# A minibinder against the helical face of FlgN

An asparagine, able both to give and to accept hydrogen bonds, sits between leucines on a long helical face of the flagellar protein FlgN from Proteinivorax. That face is the target of an 84-residue minibinder built from three helices.

Target sequence: MVQKYLDKMLDKLEEQISLYGKLLKITEKKRDTLVQNAMEQLEEVVEIETKLVKEIADVEQERYSLQKQLAGQMNVPVEEVDTDKLVPLLNPEQKQRMDKATDDLRKSLSELSMLNQTNKKLLEQSLQMVQYSINYIAGEQNSEKTYSKKPNKKRSGGKFMDIQA

Starting binder: MSKREEFKEEMEEIIDEFEEEEEEIEESPDDNPDDSIIRDFLRWDLRAEMLLLLFKLMKDILGDEETDEIFEKEYKLFKKKKNE

Predicted starting complex, target first:
């Protein structure tokens, strides 16, 4: 019945919130690492962050799959299964879980958004510094133009999407 | 053969490869309209990986000490311009 899918959706939502909490902590570490230019630590942080982001995506896909199943039980299109339609179906315990989960998610996403903007700026700065440094090294003696390596290009762009035929 | 030309060519190749991966993230079909923050994190994690590879390239060519000195010098210059 509808109640079974509501419980499963709440379980997935709470799992998602736990993952966002972990993401928030690693994103704070990413900021500290970028401020310190600690490149070895940044590699480790990025690996963890990427895994968490993919795990969150998987949980969100599972929650959407449950939403589609619930829509089928209700005989309505999935886009009509929104918060406004679900709230009246929740018992008091489920409503309390939903309210807490929704509030926790909003707080986490707000804080993540602010950290992400900071990390974008720090990363852009570091990328610009590296590119400028490489160009400075390449351009310091602009009078020497030796080319013996140019014909060696193997790639024209898309490298591992040409497996098909 | 110019070492500087090779260095710049390797940088450009690295950037091209990551830009292709970034396009794949943007072009992924998305049945869930709320995935924009996920996609944004993945995109910027790719850019962080690109930074790490470019930094390693500098170290391979210049050595650790000279790379660190250049990086610190450029950081001070960016701070100075930010306050103008």
């Amino acid at each position: 019945m509808v109640q079974k899918y509501l419980d499963k959706m709440l379980d997935k939502l709470e799992e998602q919130i736990s993952l966002y909490g972990k993401l928030l902590k690693i994103t704070e570490k990413k900021r500290d690492t970028l401020v310190q230019n600690a490149m070895e630590q940044l590699e480790e942080v990025v690996e963890i962050e990427t895994k968490l982001v993919k795990e969150i995506a998987d949980v969100e896909q599972e929650r959407y799959s449950l939403q589609k199943q619930l829509a089928g039980q209700m005989n309505v299109p999935v886009e009509e299964v929104d918060t406004d339609k679900l709230v009246p179906l929740l018992n008091p315990e489920q409503k309390q879980r939903m309210d807490k989960a929704t509030d926790d998610l909003r707080k986490s996403l707000s804080e993540l958004s602010m950290l992400n903007q900071t990390n974008k700026k720090l990363l852009e700065q570091s990328l610009q510094m590296v590119q400028y440094s490489i160009n400075y090294i390449a351009g310091e003696q602009n009078s020497e133009k030796t080319y013996s390596k140019k014909p060696n290009k193997k790639r024209s762009g898309g490298k591992f999407m040409d497996i098909q035929a | 053969m110019s070492k500087r030309e090779e260095f710049k060519e390797e940088m450009e190749e690295i950037i091209d490869e990551f830009e292709e991966e970034e396009e794949e993230i943007e072009e992924s079909p998305d049945d869930n309209p709320d995935d924009s923050i996920i996609r944004d994190f993945l995109r910027w994690d790719l850019r962080a990986e690109m930074l790490l590879l470019l930094f390693k390239l500098m170290k391979d060519i210049l050595g650790d000490e000279e790379t660190d000195e250049i990086f610190e010098k450029e950081y001070k210059l960016f701070k100075k311009k930010k306050n103008e």

Every structure and every effect on binding described here comes from computation, not from measurement. Each variant is made from the incumbent, the best design so far, and compared with it. Substituted residues belong to the binder, and the residues they touch belong to the target.

## Helix 2 and its neighbors

What follows from changing aspartate 40 to asparagine and leucine 42 to asparagine? In the binder's helix 2, Asp40 hydrogen-bonds to Asn116 and forms a salt bridge with Lys120, while Leu42 rests on Val53.

Computed binding goes down sharply, and the model finds no reliable placement for the binder. A polar amide may be a poor partner for Val53, but the two substitutions cannot be judged separately.

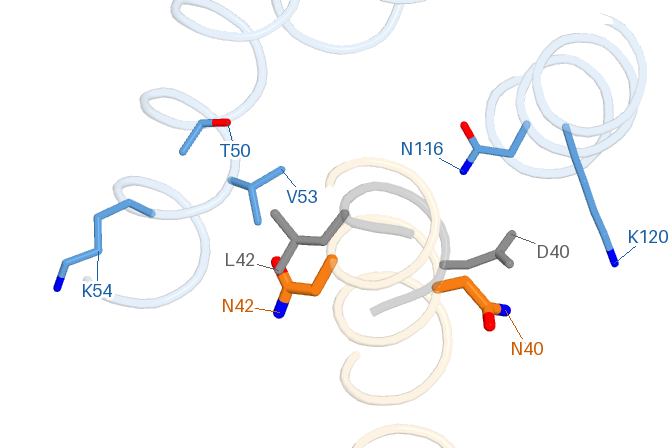
Aspartate 40 to asparagine and leucine 42 to asparagine near the target's Val53, Asn116 and Lys120, with old side chains gray, new ones orange and target residues blue. Here and below, any dashes link polar atoms that lie close in one sampled model; the text follows the consensus of the predictions, so the two can differ.

How does the design respond to leucine 51 to methionine with phenylalanine 71 to leucine? Leu51 lies against Met39, Leu123, Ser126 and Leu127. Phe71, in helix 3, covers Asn37, Met39, Met129 and Val130.

Predicted binding is about the same, so the incumbent stays. Met51 keeps leucine's partners and adds Val130, whereas Leu71 only grazes Met129 and Ser133. The binder shifts and brings its Ile70 against the target, which may offset the lost ring.

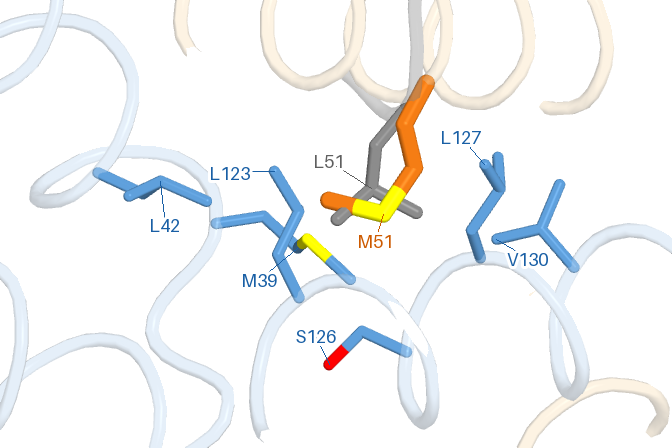
Leucine 51 to methionine among the target's Met39, Leu123, Leu127 and Val130.

And if leucine 51 to methionine comes with methionine 11 to tyrosine? Met11, in helix 1, touches Gln131 and Ile134, and Leu51 has the partners just described.

The variant scores level with the incumbent and is set aside. The binder moves, Tyr11 holds only Ile134, and Met51 again reaches Val130. The largely nonpolar patch around position 51 seems to accept either leucine or methionine.

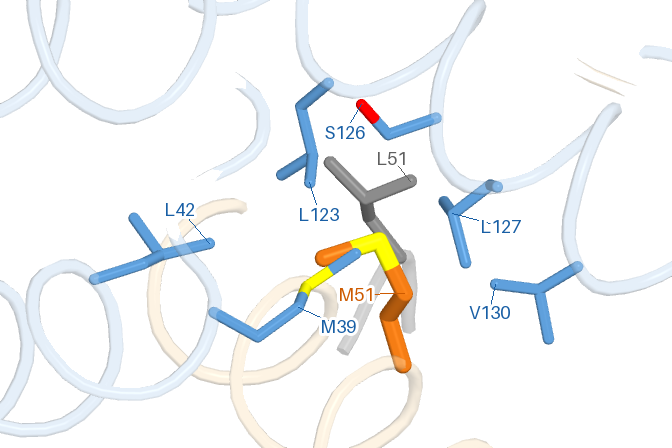
Leucine 51 to methionine beside the target's Met39, Ser126, Leu127 and Val130.

What about methionine 11 to isoleucine, aspartate 40 to isoleucine and alanine 48 to methionine? Met11 meets Gln131 and Ile134, Asp40 pairs with Asn116 and Lys120, and Ala48 nestles against Val46 and Leu123.

This variant is predicted to bind far worse, with no trustworthy complex to inspect. Methionine may overfill the space that alanine occupies, although the other substitutions could contribute.

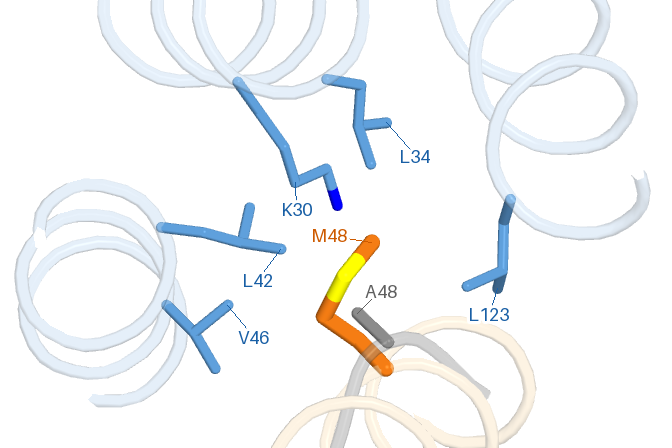
Alanine 48 to methionine near the target's Lys30, Val46 and Leu123.

What is the effect of methionine 11 to glutamine and leucine 62 to glutamine? Met11 leans on Gln131 and Ile134, and Leu62, late in helix 2, on Ile137.

Computed binding hardly moves, and neither substitution is kept. Gln11 retains Ile134 and hydrogen-bonds to Asn135, while Gln62 still touches Ile137. These positions probably lie near enough to water for an amide to be comfortable.

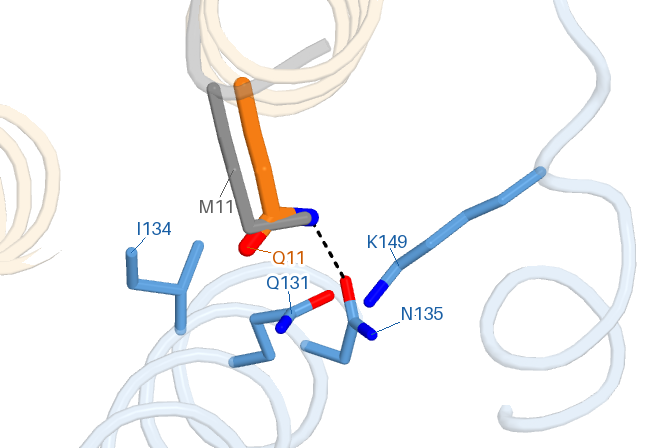
Methionine 11 to glutamine beside the target's Gln131, Ile134 and Asn135.

## The stretch from Asn116 to Leu123

What comes of aspartate 40 to glutamine together with alanine 48 to serine? Asp40 engages Asn116 and Lys120, and the methyl of Ala48 touches Val46 and Leu123.

The pair is expected to reduce affinity. Gln40 keeps a hydrogen bond to Asn116 but has no charge to offer Lys120. Ser48 hydrogen-bonds to Lys30 and stays on Val46, but leaves Leu123. A hydroxyl may be costly in this greasy spot, though neither substitution is isolated.

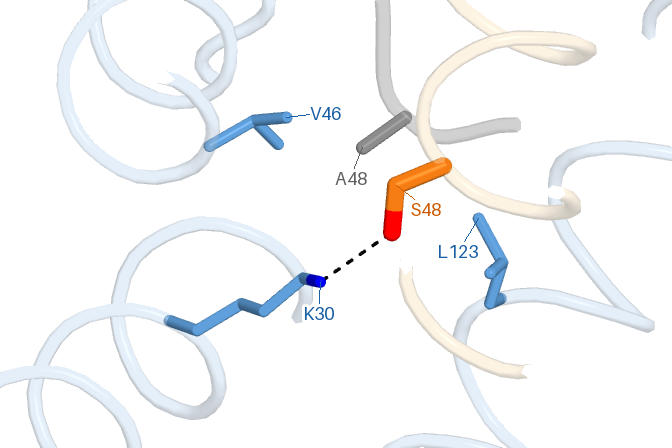
Alanine 48 to serine among the target's Lys30, Val46 and Leu123.

What does arginine 47 to glutamine do alone? Arg47, in helix 2, only brushes Leu123 and Leu127.

The variant scores below the incumbent. Gln47 has similarly faint contacts, now including Glu124. Nearby, the binder's Asp40 loses Asn116 and Lys120, and its Trp44 loses Leu123. Arginine's long stem or its charge may suit this area better than a shorter amide, but the contacts give no firm explanation.

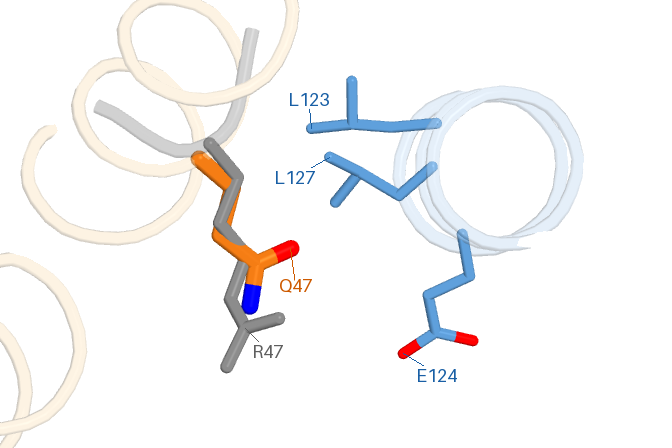
Arginine 47 to glutamine near the target's Leu123, Glu124 and Leu127.

How about arginine 47 to methionine, combined with phenylalanine 7 to leucine? Arg47 skims Leu123 and Leu127, and Phe7, in helix 1, skims Ile134.

Predicted affinity is essentially unchanged, leaving the incumbent in place. Met47 settles against Leu123 and Glu124, and Leu7 against Ile134. The binder's Asp40 and Trp44 lose the same contacts as with glutamine, so those losses alone are unlikely to explain the previous result. Closer nonpolar packing may compensate here.

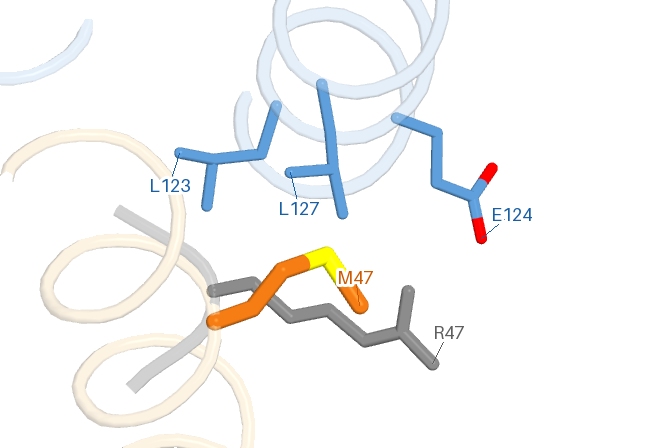
Arginine 47 to methionine beside the target's Leu123, Glu124 and Leu127.

What happens with tryptophan 44 to threonine? The large ring of Trp44, in the middle of helix 2, lies on Lys120 and Leu123.

Computed binding goes up, and this variant becomes the incumbent. Thr44 sits against Asn116 and hydrogen-bonds to it. The binder's Asp40 gives up its salt bridge and now bonds to Asn116 through its backbone, while its Ile37 gains Leu112 and Ser113. Removing the tryptophan plausibly lets this end of the helix seat better.

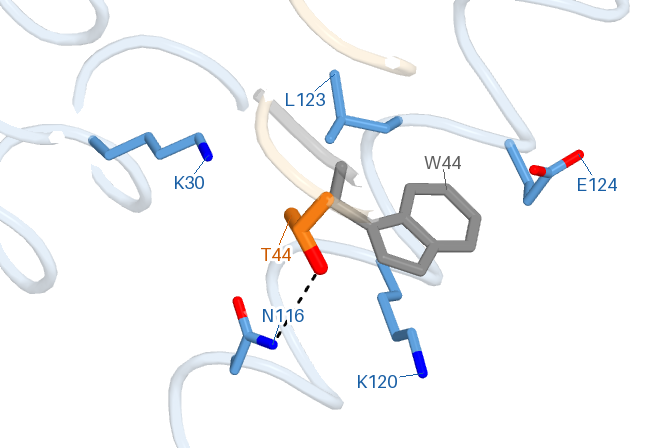
Tryptophan 44 to threonine near the target's Asn116, Lys120 and Leu123.

## Along the face from Asn116 to Ile137

What does phenylalanine 7 to leucine do by itself? In the new incumbent, Phe7 has no lasting contact with the target.

The variant scores alongside the incumbent and is not retained. Leu7 reaches Ile134, but the binder shifts, its Phe71 leaves Met129, and its Arg47 approaches the like-charged Lys120. The gain and the costs may cancel.

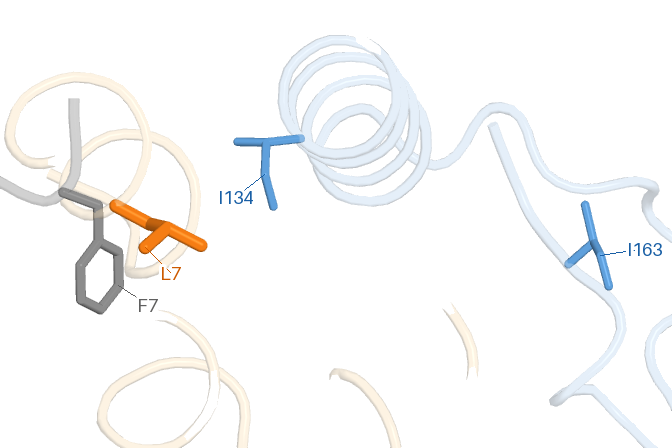
Phenylalanine 7 to leucine next to the target's Ile134.

What results from lysine 56 to glutamate and glutamate 74 to leucine? Lys56, in helix 2, forms a salt bridge with Glu43, and Glu74, in helix 3, touches Met129.

Computed binding holds steady, so the incumbent stands. The binder repositions, Glu56 makes no consistent contact, and Leu74 lies against Met129 and Tyr132. Either the new nonpolar contact balances the lost bridge, or neither matters much.

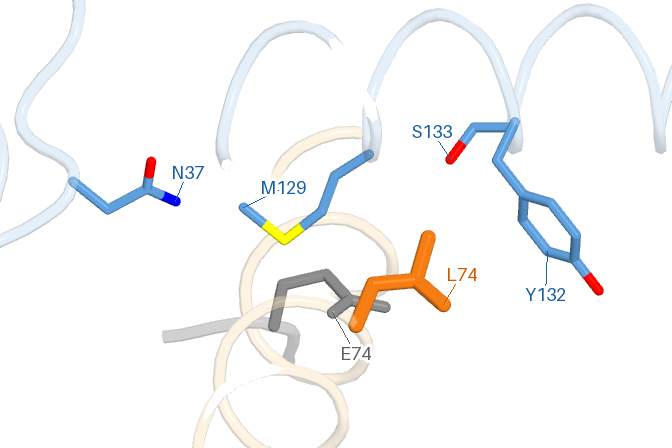
Glutamate 74 to leucine beside the target's Met129 and Tyr132.

Where do threonine 44 to phenylalanine and isoleucine 61 to phenylalanine lead? Thr44 touches and hydrogen-bonds to Asn116, while Ile61, late in helix 2, stays clear of the target.

The variant is predicted to bind about as well, and is not carried forward. Phe44 spreads across Lys30, Leu34, Asn119, Lys120 and Leu123, and Phe61 finds Ile137. The binder shifts, losing the hydrogen bonds to Asn116 and the salt bridge from its Asp45 to Lys30. Packing seems to replace polar bonds, so position 44 need not be small.

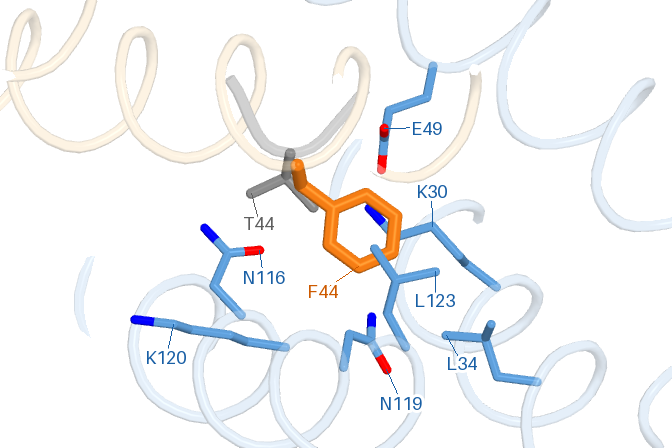
Threonine 44 to phenylalanine among the target's Lys30, Leu34, Asn116, Lys120 and Leu123.

How do glutamate 66 to aspartate and phenylalanine 71 to methionine fare? Both are in helix 3, where Glu66 has no regular partner and Phe71 covers Asn37, Met39, Met129 and Val130.

Predicted affinity is similar, and the incumbent remains. Asp66 also stays off the target. With the binder shifted, Met71 keeps all of phenylalanine's partners except Met39, and its backbone hydrogen-bonds to Asn37. This patch apparently does not require an aromatic ring.

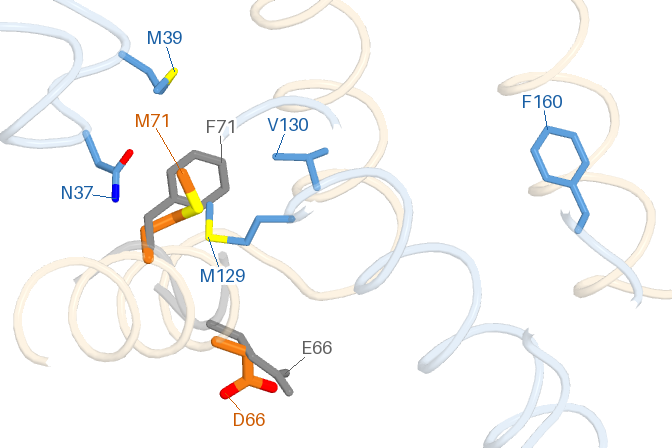
Phenylalanine 71 to methionine and glutamate 66 to aspartate, with the target's Asn37, Met39, Met129 and Val130.

## Around Glu49 and Glu60, and the outer helices

What follows from aspartate 34 to threonine and aspartate 40 to alanine? Asp34, early in helix 2, has no stable target contact, and Asp40 reaches Asn116 through its backbone.

The pair is expected to enhance affinity, and this variant takes over as incumbent. Thr34 rests against Glu60, and Ala40 keeps the backbone bond, which needs no particular side chain. Removing negative charge near Glu60 may help, as may alanine's preference for helices, but the credit cannot be divided.

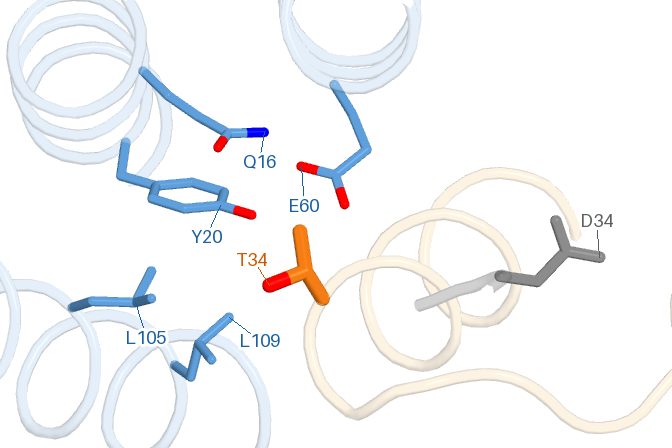
Aspartate 34 to threonine near the target's Tyr20, Glu60 and Leu109, with the old binder overlaid on the new pose.

What is the effect of aspartate 45 to isoleucine? Asp45, in helix 2, forms a salt bridge with Lys30 and a hydrogen bond with Thr50, but sits close to the negative Glu49.

Computed binding stays much the same, and the substitution is left aside. Ile45 lies against Glu49, Thr50 and Val53, while the binder's Ala48 loses Val46. New packing and relief from repulsion probably just repay the lost polar bonds.

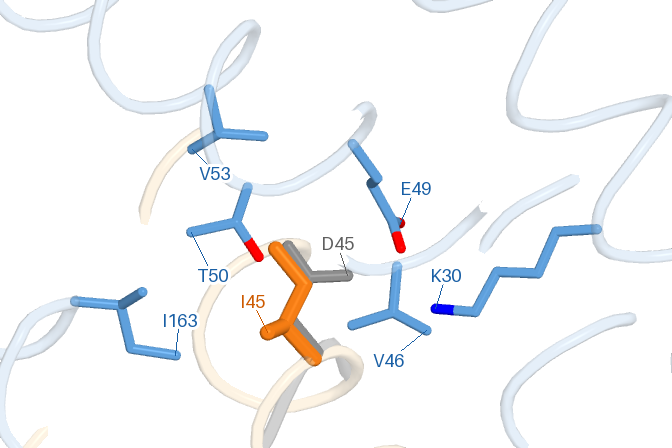
Aspartate 45 to isoleucine among the target's Lys30, Glu49, Thr50 and Val53.

What about asparagine 32 to methionine, alanine 48 to aspartate and phenylalanine 78 to leucine? Asn32, in a loop, grazes Glu60. Ala48 touches Val46 and Leu123, and Phe78, in helix 3, touches Met129.

The variant scores far below the incumbent and yields no dependable binding arrangement. Burying a carboxylate between valine and leucine is a likely cause. Every variant that replaces Ala48 is predicted to bind worse, though each carries other substitutions too.

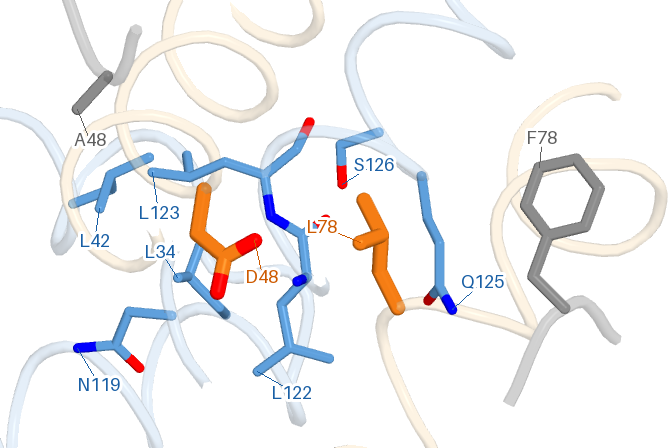
Alanine 48 to aspartate and phenylalanine 78 to leucine near the target's Leu34, Leu42 and Leu123, with the variant overlaid on the earlier design's pose.

What happens when arginine 4 to glutamate joins phenylalanine 7 to leucine and aspartate 45 to isoleucine? Arg4, in helix 1, touches Ile137 and Ala138, and Phe7 has no firm contact. Asp45 bonds to Lys30 and Thr50, close to Glu49.

The variant is predicted to bind better and becomes the incumbent. Glu4 lies against Ile137 and Gln141, Leu7 against Ile134, and Ile45 against Glu49 and Thr50. The binder's Arg47 also gains Leu123, and its Lys59 forms a salt bridge with Glu40. Leu7 and Ile45 each make little difference alone, and Glu4 is never isolated, so the gain may come from Glu4 or from the combination.

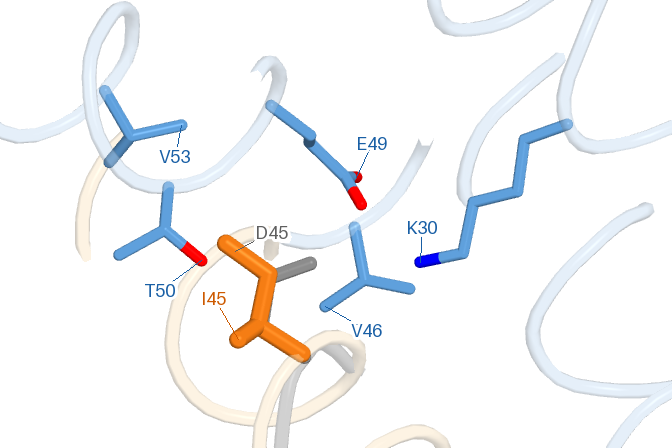
Aspartate 45 to isoleucine beside the target's Lys30, Val46, Glu49 and Thr50.

## The whole interface

This last incumbent is the best design overall, with a confidently modelled interface and computed binding far above that of the start. It carries Glu4, Leu7, Thr34, Ala40, Thr44 and Ile45.

Final binder: MSKEEELKEEMEEIIDEFEEEEEEIEESPDDNPTDSIIRAFLRTILRAEMLLLLFKLMKDILGDEETDEIFEKEYKLFKKKKNE

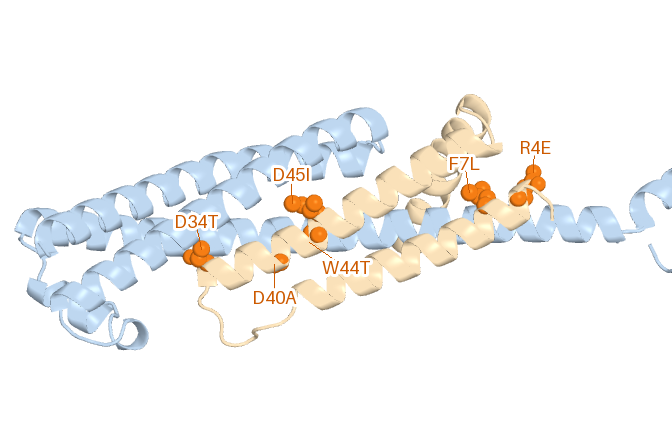
The final complex, with the target pale blue, the binder pale orange and side chains that differ from the start as orange spheres.

The predictions favor a binder whose helix 2 lays a nonpolar stripe along FlgN. The binder's Ile37, Ile38 and Leu42 cover the target's Leu109, Ile56 and Val53, and its Phe41 sits among Leu23, Thr27 and Leu112. Farther along, its Leu51, Leu52 and Phe55 meet the target's Leu127, Leu42 and Met39. Of these binder positions only 42 and 51 are varied, so the others rest on modelled contacts alone.

Binder position 48 appears to need a small, nonpolar side chain against the target's Leu123. Position 44 does better with threonine, which bonds to the target's Asn116, than with tryptophan, and phenylalanine also seems acceptable. At 47, arginine is favored over glutamine and ends up paired with the target's Glu124. The best design has uncharged residues at 34, 40 and 45, while binder positions 11, 62 and 71 appear tolerant.

The predictions argue against bulk, charge or a hydroxyl at binder position 48 and, more tentatively, against a polar residue at 42. Extra contacts alone often leave computed binding unchanged, particularly when the binder shifts and gives up others to make them.